A nanobody against a PPM-type phosphatase domain protein from Opitutae

The starting design is a 121-residue nanobody, modelled against a PPM-type phosphatase domain-containing protein from Opitutae, possibly a single domain of it. All structures and effects described here come from computational prediction rather than measurement, and real binding may differ.

Target sequence: MFITAQAAYYCYRDRTFKLASAGHCPAFLSRPNESFPEQLNAEGLPLGIQSDYIYEERLFKLFEGDRLVFITDGIYGAENQAGEMLGLSGFARYLPQIWQGGFEEVPENALAVVATHAQGGASQDDKTLLALEVL

Starting nanobody: QVQLVESGGGLVQAGGSLRLSCAASGFTSDDIVVHWYRQAPGKEREWVAAIEWIDGSTHYADSVKGRFTISRDNAKNTVYLQMNSLKPEDTAVYYCNVMEFLSDTDWYAYWGQGTQVTVSS

Structure prediction before any mutation:
């Protein structure tokens, strides 16, 4: 048995963001003047695979206006009626639409994207999204 | 080598129309999304519209719905943004952007140099 996990720490004083991952999917970073999402990832085995595994931190610099989105498999794993997952690339192509209207609209816009992809399919898994915007 | 060339910008009176073009070449994948963005002076770049290359699906920002139409011409490898009922707040540099998806975890984005649209009141 194993579990995927992701841990993040943001230091406000120097605007550094630390990420460690145990097999979790990447986070998505959108910068104000770069309109495609970057994938923020850290290599690591899922928890429970190797007891002495040492997880490395990945460091990233964040800037005013940067936007991060974290998702779970309930989002990228949502299937349409043909059994096709939305996928990481499928989620990424909708990020501009998800962020329109600003930070407060993100959860509703993301759920609408998932619902449109599923088209009434049996996507009943828990869907978790965390959105951050650097002020 | 990917190349994006925008054209069609200019000066127009409020209520008028313009059509922008983005000629796109050099992609290795059919799985692309073409976007239009705009940036007004002193503001952040704002998403405007998108078209999916494979199925032709279109999406629009709320601020332009019903006024702007994105379309493509496969024979010319060109994407258009038809802008109707223009308002002074539509004044901006308009940028063509392409996301090219090579796999579920591998994608790239490309930018044109922009074309100025100015809407006088």
């Amino acid at each position: 048995m194993f579990i995927t996990a992701q841990a993040a720490y943001y230091c406000y004083r120097d605007r550094t963001f630390k990420l460690a991952s145990a097999g979790h999917c990447p986070a998505f970073l959108s910068r104000p003047n770069e309109s495609f999402p970057e994938q923020l990832n850290a290599e690591g085995l899922p928890l429970g695979i190797q007891s002495d595994y040492i997880y490395e931190e990945r460091l990233f610099k964040l800037f005013e206006g940067d936007r991060l989105v974290f998702i779970t498999d309930g989002i990228y794993g949502a299937e349409n009626q043909a059994g096709e997952m939305l996928g990481l690339s499928g989620f990424a192509r909708y990020l501009p639409q998800i962020w329109q209207g600003g930070f407060e609209e993100v959860p509703e816009n993301a759920l609408a994207v998932v619902a449109t992809h599923a088209q009434g399919g049996a996507s009943q898994d828990d869907k978790t999204l965390l959105a951050l915007e650097v002020l | 080598q990917v190349q994006l060339v925008e054209s069609g910008g200019g000066l127009v009176q409020a209520g008028g129309s313009l059509r922008l073009s983005c000629a796109a070449s050099g992609f290795t994948s059919d799985d692309i999304v073409v976007h239009w963005y705009r940036q007004a002076p002193g503001k952040e770049r704002e998403w405007v519209a998108a078209i999916e290359w494979i199925d032709g699906s279109t999406h629009y920002a709320d601020s332009v719905k019903g006024r702007f139409t994105i379309s493509r011409d496969n024979a010319k490898n060109t994407v258009y943004l038809q802008m109707n009922s223009l308002k002074p707040e539509d004044t901006a540099v308009y940028y063509c952007n392409v996301m090219e998806f090579l796999s579920d975890t591998d994608w790239y984005a490309y930018w044109g140099q922009g074309t100025q649209v100015t809407v006088s009141s």

Residues are numbered sequentially along each chain, not by an antibody scheme. The nanobody sits across the target's helical stretch from Leu88 to Gln97 and a neighbouring loop that includes Ser35, Phe36 and Pro37. Binder residues Asp31 and Glu52 form salt bridges with target Arg93, while CDR3 reaches from the loop to the start of the helix. The framework also takes part, with binder Trp47 resting on target Pro96, Gln97 and Gln100. Each mutant is made from, and compared with, the current lead, which at first is this design.

(1) The predicted outcome of Phe101→Ala for engagement of the target is a large loss. In the lead, this CDR3 ring lies against target Ser89 and Arg93, whereas the mutant cannot be placed on the target with confidence. A methyl group probably leaves too much of this helical surface uncovered.

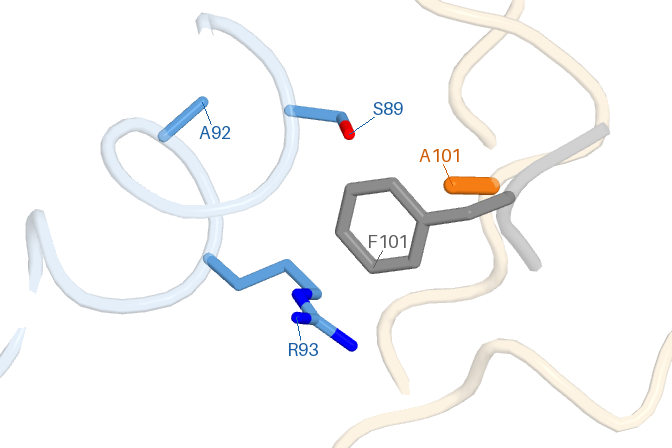
Phe101→Ala beside target Ser89, Ala92 and Arg93, with the old side chain gray, the new one orange and target residues blue, as in all close-ups. In every panel, a dashed line is a polar contact in that particular model; the text goes by what most predictions agree on, which may be fewer bonds.

(2) The Trp107→Leu mutant, modelled with the target, is seemingly a much weaker binder. This CDR3 tryptophan contacts target Phe28, Gln39, Leu88, Ser89 and Ala92 and hydrogen-bonds to the Pro37 backbone. No reliable pose emerges with leucine, which is hydrophobic but lacks the indole's breadth and its hydrogen-bond donor.

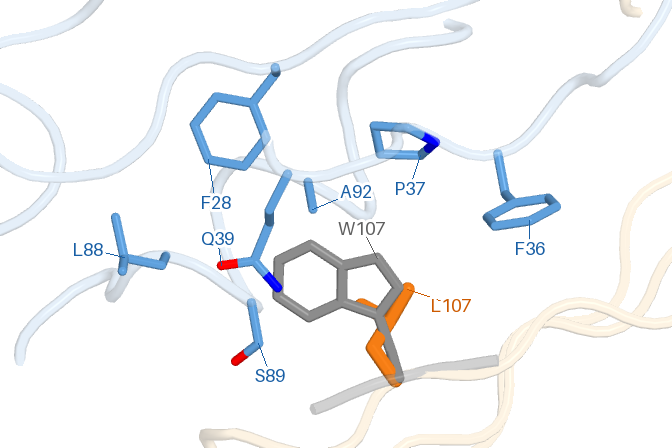
Trp107→Leu, laid onto the earlier design's pose, among target Phe28, Pro37, Gln39, Leu88 and Ala92.

(3) Met99→Pro brings a large drop in predicted affinity. The CDR3 methionine rests on target Pro37, and the mutant's binding mode is uncertain. Proline shortens the side chain and restricts the backbone, so either lost packing or a distorted CDR3 could be responsible.

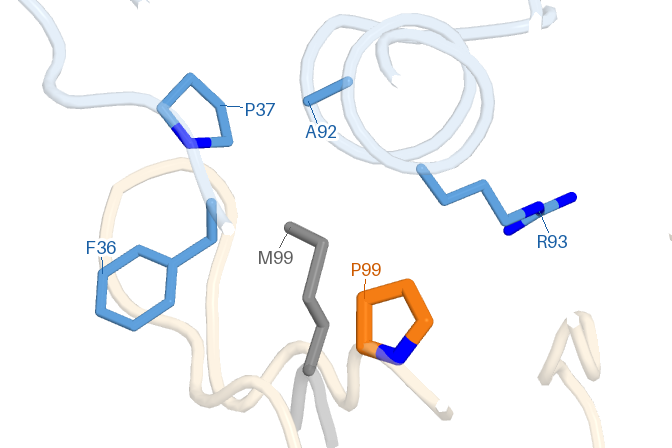
Met99→Pro near target Phe36, Pro37, Ala92 and Arg93.

(4) Put simply, Thr105→Asp is expected to leave the binder sticking about as tightly as before. Both residues hydrogen-bond to target Gln39 through their own backbone, which may explain why this CDR3 position tolerates the change. Binder His35 and Tyr37 gain contact with target Pro96 without evident benefit, and the lead is unchanged.

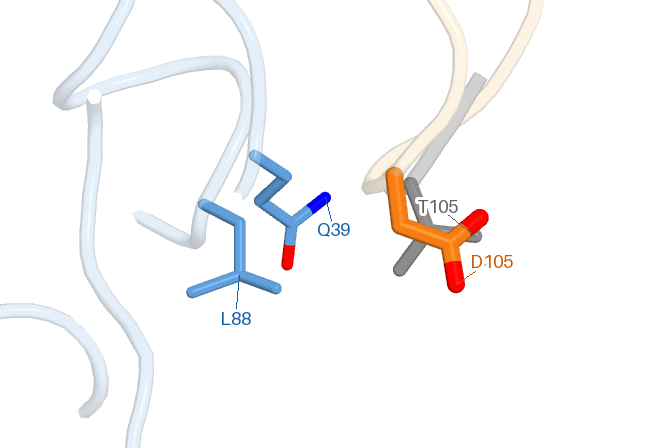
Thr105→Asp beside target Gln39 and Leu88.

(5) For Asn97→Thr, the predicted outcome is essentially no change in engagement. The CDR3 asparagine hydrogen-bonds to target Ser35, while threonine makes no lasting contact and binder Met99 gains packing on target Ala92. The hydrogen bond appears dispensable or compensated, and the mutation is not retained.

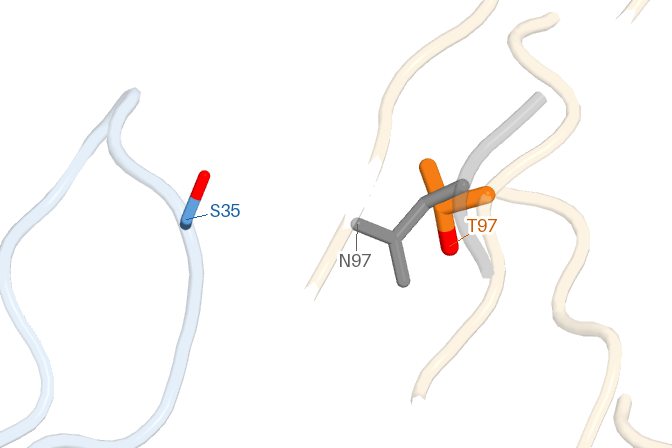
Asn97→Thr beside target Ser35.

(6) Modelled in complex, the Val33→Pro mutant appears to bind far more weakly. This CDR1 valine lies against target Arg93, and with proline the model finds no dependable arrangement. Although similar in size, proline has no backbone NH and may disturb the local structure that supports the arginine.

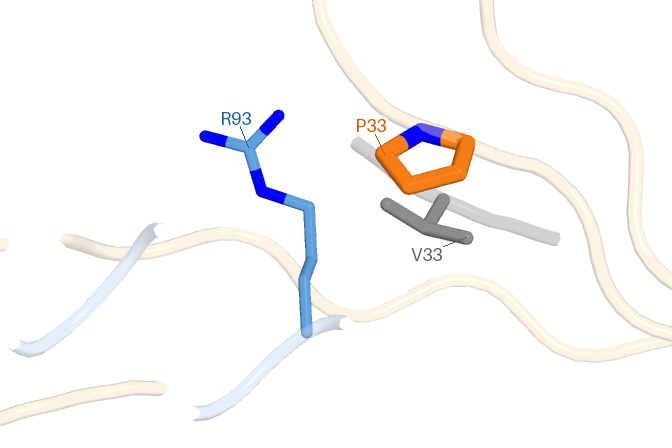
Val33→Pro beside target Arg93.

(7) Asp104→Val causes a steep fall in computed affinity. The CDR3 aspartate nestles against target Gly87 and Leu88, hydrogen-bonding to the Leu88 backbone and to both backbone and side chain of Ser89. A carboxylate suits the exposed NH groups at the start of a helix. Valine cannot cap them, which plausibly explains why the mutant has no well-defined pose.

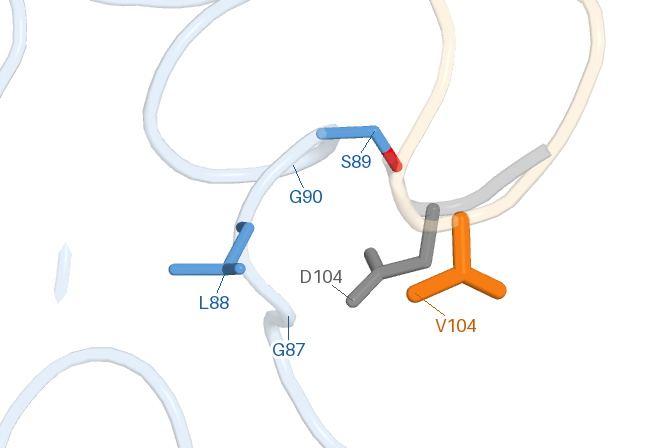
Asp104→Val beside target Gly87, Leu88, Ser89 and Gly90.

(8) In short, Phe101→Leu is predicted to loosen the binder's hold. Leucine still touches target Ser89 and Arg93, but binder His59 loses its hydrogen bond to target Gln97 and binder Met99 leaves target Pro37. The loss is smaller than with alanine, suggesting that aliphatic bulk only partly replaces the flat ring.

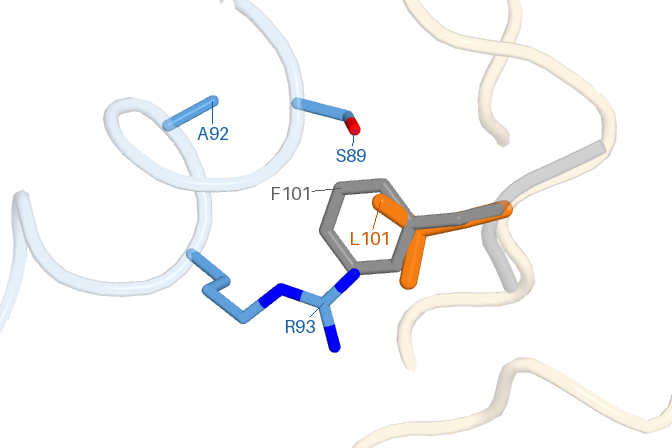
Phe101→Leu beside target Ser89, Ala92 and Arg93.

(9) The expected effect of Val34→Ile on engagement is negligible. Neither side chain at this CDR1 position keeps contact with the target, so an extra methylene has little to act on. Binder Tyr37 picks up packing on target Pro96, but the lead stays as it is.

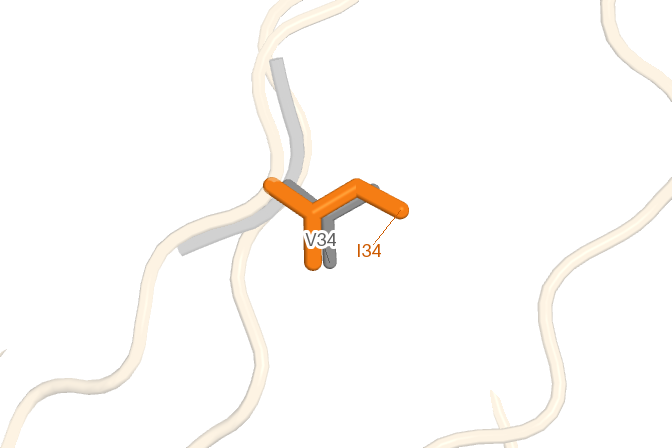
Val34→Ile, with no target residue close enough to be drawn.

(10) The Ala109→Leu mutant is, as modelled, a weaker binder. Both CDR3 residues touch target Phe36. Binder His35 and Tyr37 gain contact with target Pro96, while binder Asn97 loses its bond to target Ser35. Those shifts were tolerated in other mutants, so crowding of the target loop by leucine is a likelier cause.

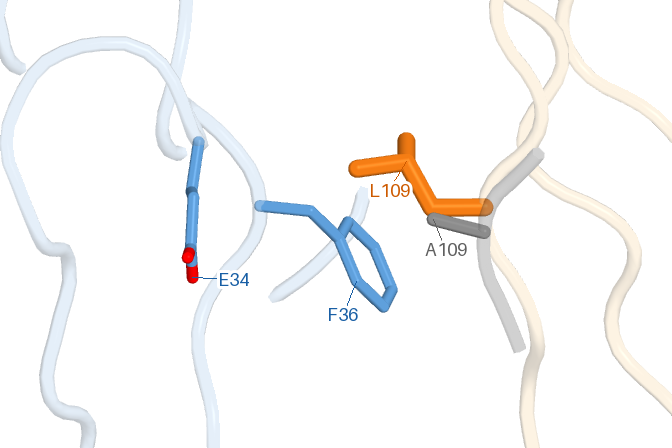
Ala109→Leu near target Glu34 and Phe36.

(11) His35→Tyr yields a gain in predicted affinity. The CDR1 histidine only grazes target Arg93 and Pro96, whereas tyrosine hydrogen-bonds to the Arg93 backbone and packs against Pro96. Its longer reach seems to close a gap, offering a hydroxyl to the helix and an aromatic face to the proline. This mutant becomes the current lead.

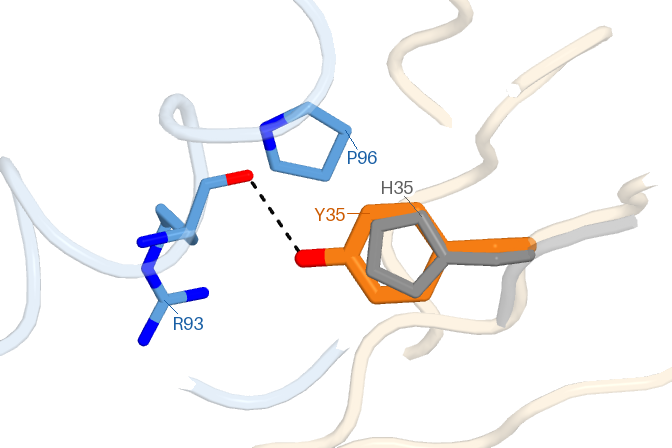
His35→Tyr beside target Arg93 and Pro96.

(12) Put simply, His59→Trp is expected to make the binder stick more tightly. In the current lead this CDR2 histidine rests only on target Tyr94, while tryptophan covers Gln97 as well. Binder Ala109 gains contact with target Ser35, and binder Trp47 loses it with Gln100. The broader ring probably buries more of the helix, and the mutation is carried forward alongside Tyr35.

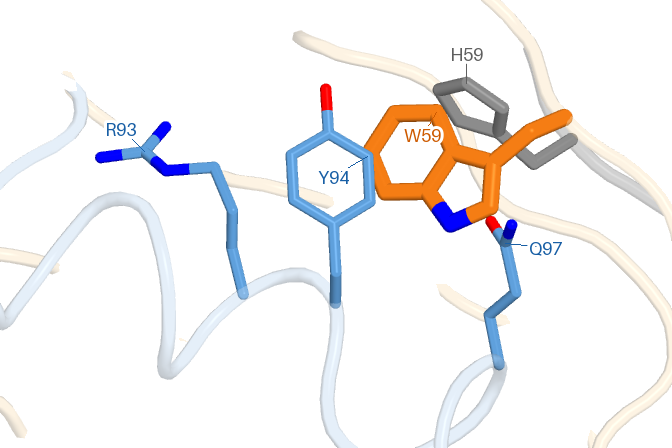
His59→Trp beside target Arg93, Tyr94 and Gln97.

(13) The computed outcome of Phe101→Glu is a loss of engagement. Glutamate replaces the ring's packing with a hydrogen bond to target Ser89 and a salt bridge to Arg93. Among other shifts, binder Tyr37, Glu52 and Met99 lose packing on target Pro96, Arg93 and Pro37, respectively. With acidic partners already serving the arginine, another charge may be worth less than nonpolar cover.

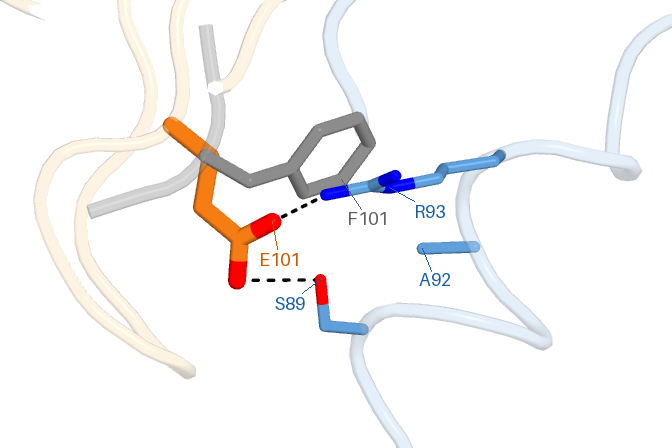
Phe101→Glu beside target Ser89, Ala92 and Arg93.

(14) In the modelled complex, Val33→Tyr seemingly makes a much weaker binder. Tyrosine keeps the packing on target Arg93 and adds a hydrogen bond to it, while binder Glu52 loses packing there and binder Trp47 regains target Gln100. These contacts do not explain so large a loss. Together with the proline result, it suggests a close requirement for valine's size and shape.

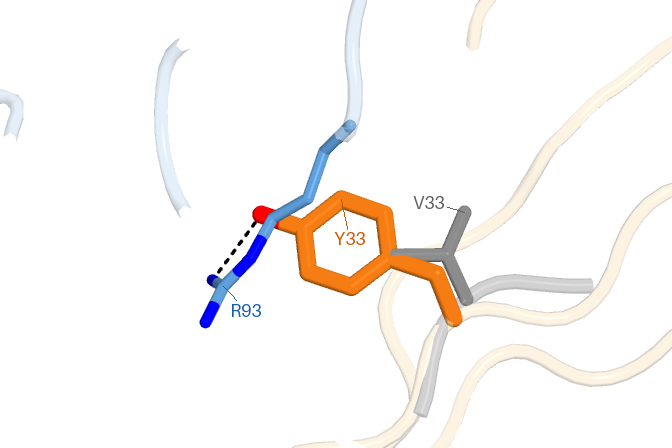
Val33→Tyr beside target Arg93.

(15) Phe101→Trp lowers predicted affinity. The indole retains target Ser89 and Arg93 and adds Ala92, and binder Tyr35 gains packing on Arg93. However, binder Trp107 loses target Leu88 and Ser89, and binder Ala109 loses Ser35. The larger ring may displace its CDR3 neighbours, so phenylalanine appears to fit better than the smaller, charged or larger alternatives.

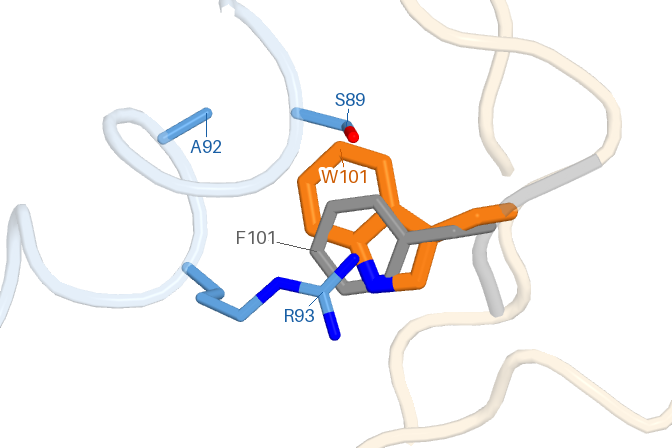
Phe101→Trp beside target Ser89, Ala92 and Arg93.

(16) Stated plainly, Trp107→Val is predicted to make the binder stick far less tightly. Valine gives up the tryptophan's extensive packing and its bond to the target Pro37 backbone, merely brushing Phe36. Binder Asp104 loses part of its hold on target Gly87 and Ser89, and takes over from binder Thr105 in bonding to Gln39. As with leucine, a smaller aliphatic group seems unable to span the site.

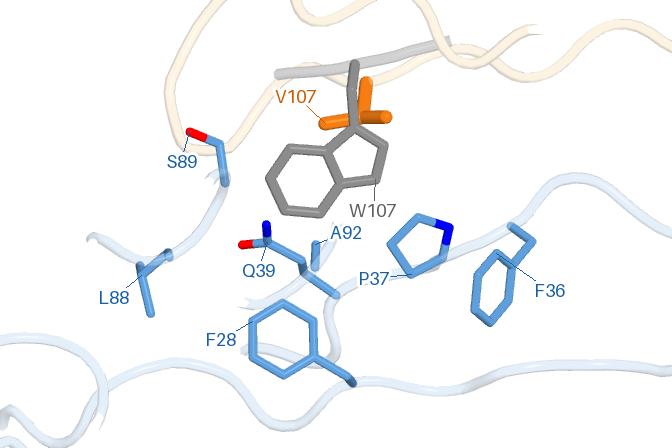
Trp107→Val among target Phe28, Phe36, Pro37, Gln39, Leu88 and Ala92.

(17) The predicted outcome of Ala109→Gly for engagement is an improvement. Alanine packs against target Ser35 and Phe36, whereas glycine hydrogen-bonds to Ser35 through its backbone. Binder Tyr110 and Asn97 also gain bonds to that serine, and framework Glu44 forms a salt bridge with target Arg67. Removing the methyl probably lets CDR3 approach the loop more closely, consistent with the penalty for leucine. This mutant becomes the lead.

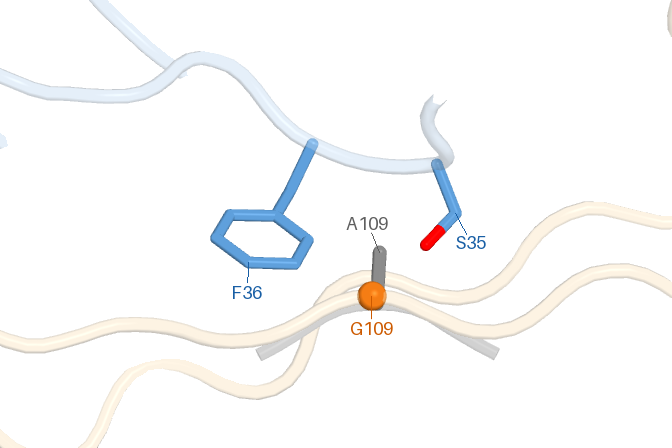
Ala109→Gly beside target Ser35 and Phe36.

The best design overall is therefore His35→Tyr/His59→Trp/Ala109→Gly, which has a confidently modelled interface and is predicted to bind far better than the starting nanobody.

Final nanobody: QVQLVESGGGLVQAGGSLRLSCAASGFTSDDIVVYWYRQAPGKEREWVAAIEWIDGSTWYADSVKGRFTISRDNAKNTVYLQMNSLKPEDTAVYYCNVMEFLSDTDWYGYWGQGTQVTVSS

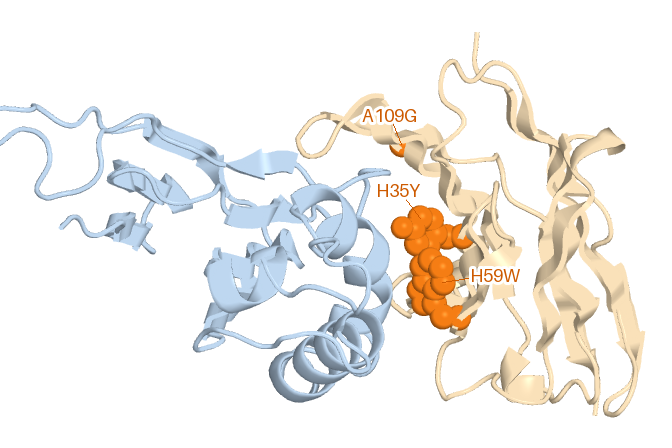
The whole final complex, with the target pale blue, the binder pale orange and the side chains that differ from the start as orange spheres.

Against this target, the predictions favor a binder whose CDR3 holds the start of the helix and the adjacent loop. Binder Asp104 provides a carboxylate at target Leu88 and Ser89, Trp107 spreads a large, hydrogen-bonding ring between target Phe28, Pro37 and the helix, and Phe101 supplies a medium-sized aromatic face over target Ser89 and Arg93. That arginine is best served by compact Val33, with Asp31 and Glu52 as its salt-bridge partners, although these acids were not varied. Further along the helix, the predictions favor larger aromatics: tyrosine at binder position 35 against target Pro96, and tryptophan at 59 across target Tyr94 and Gln97. Beside target Ser35, they favor glycine at binder position 109, which leaves the backbone free to bond.

Binder positions 34, 97 and 105 tolerate the substitutions tried. The changes to avoid are proline at 33 or 99, bulk at 33 or 109, a hydrophobic replacement for Asp104, a smaller aliphatic residue at 107, and a change of size or charge at 101. Added contacts alone do not ensure a predicted gain, particularly when neighbouring residues lose theirs.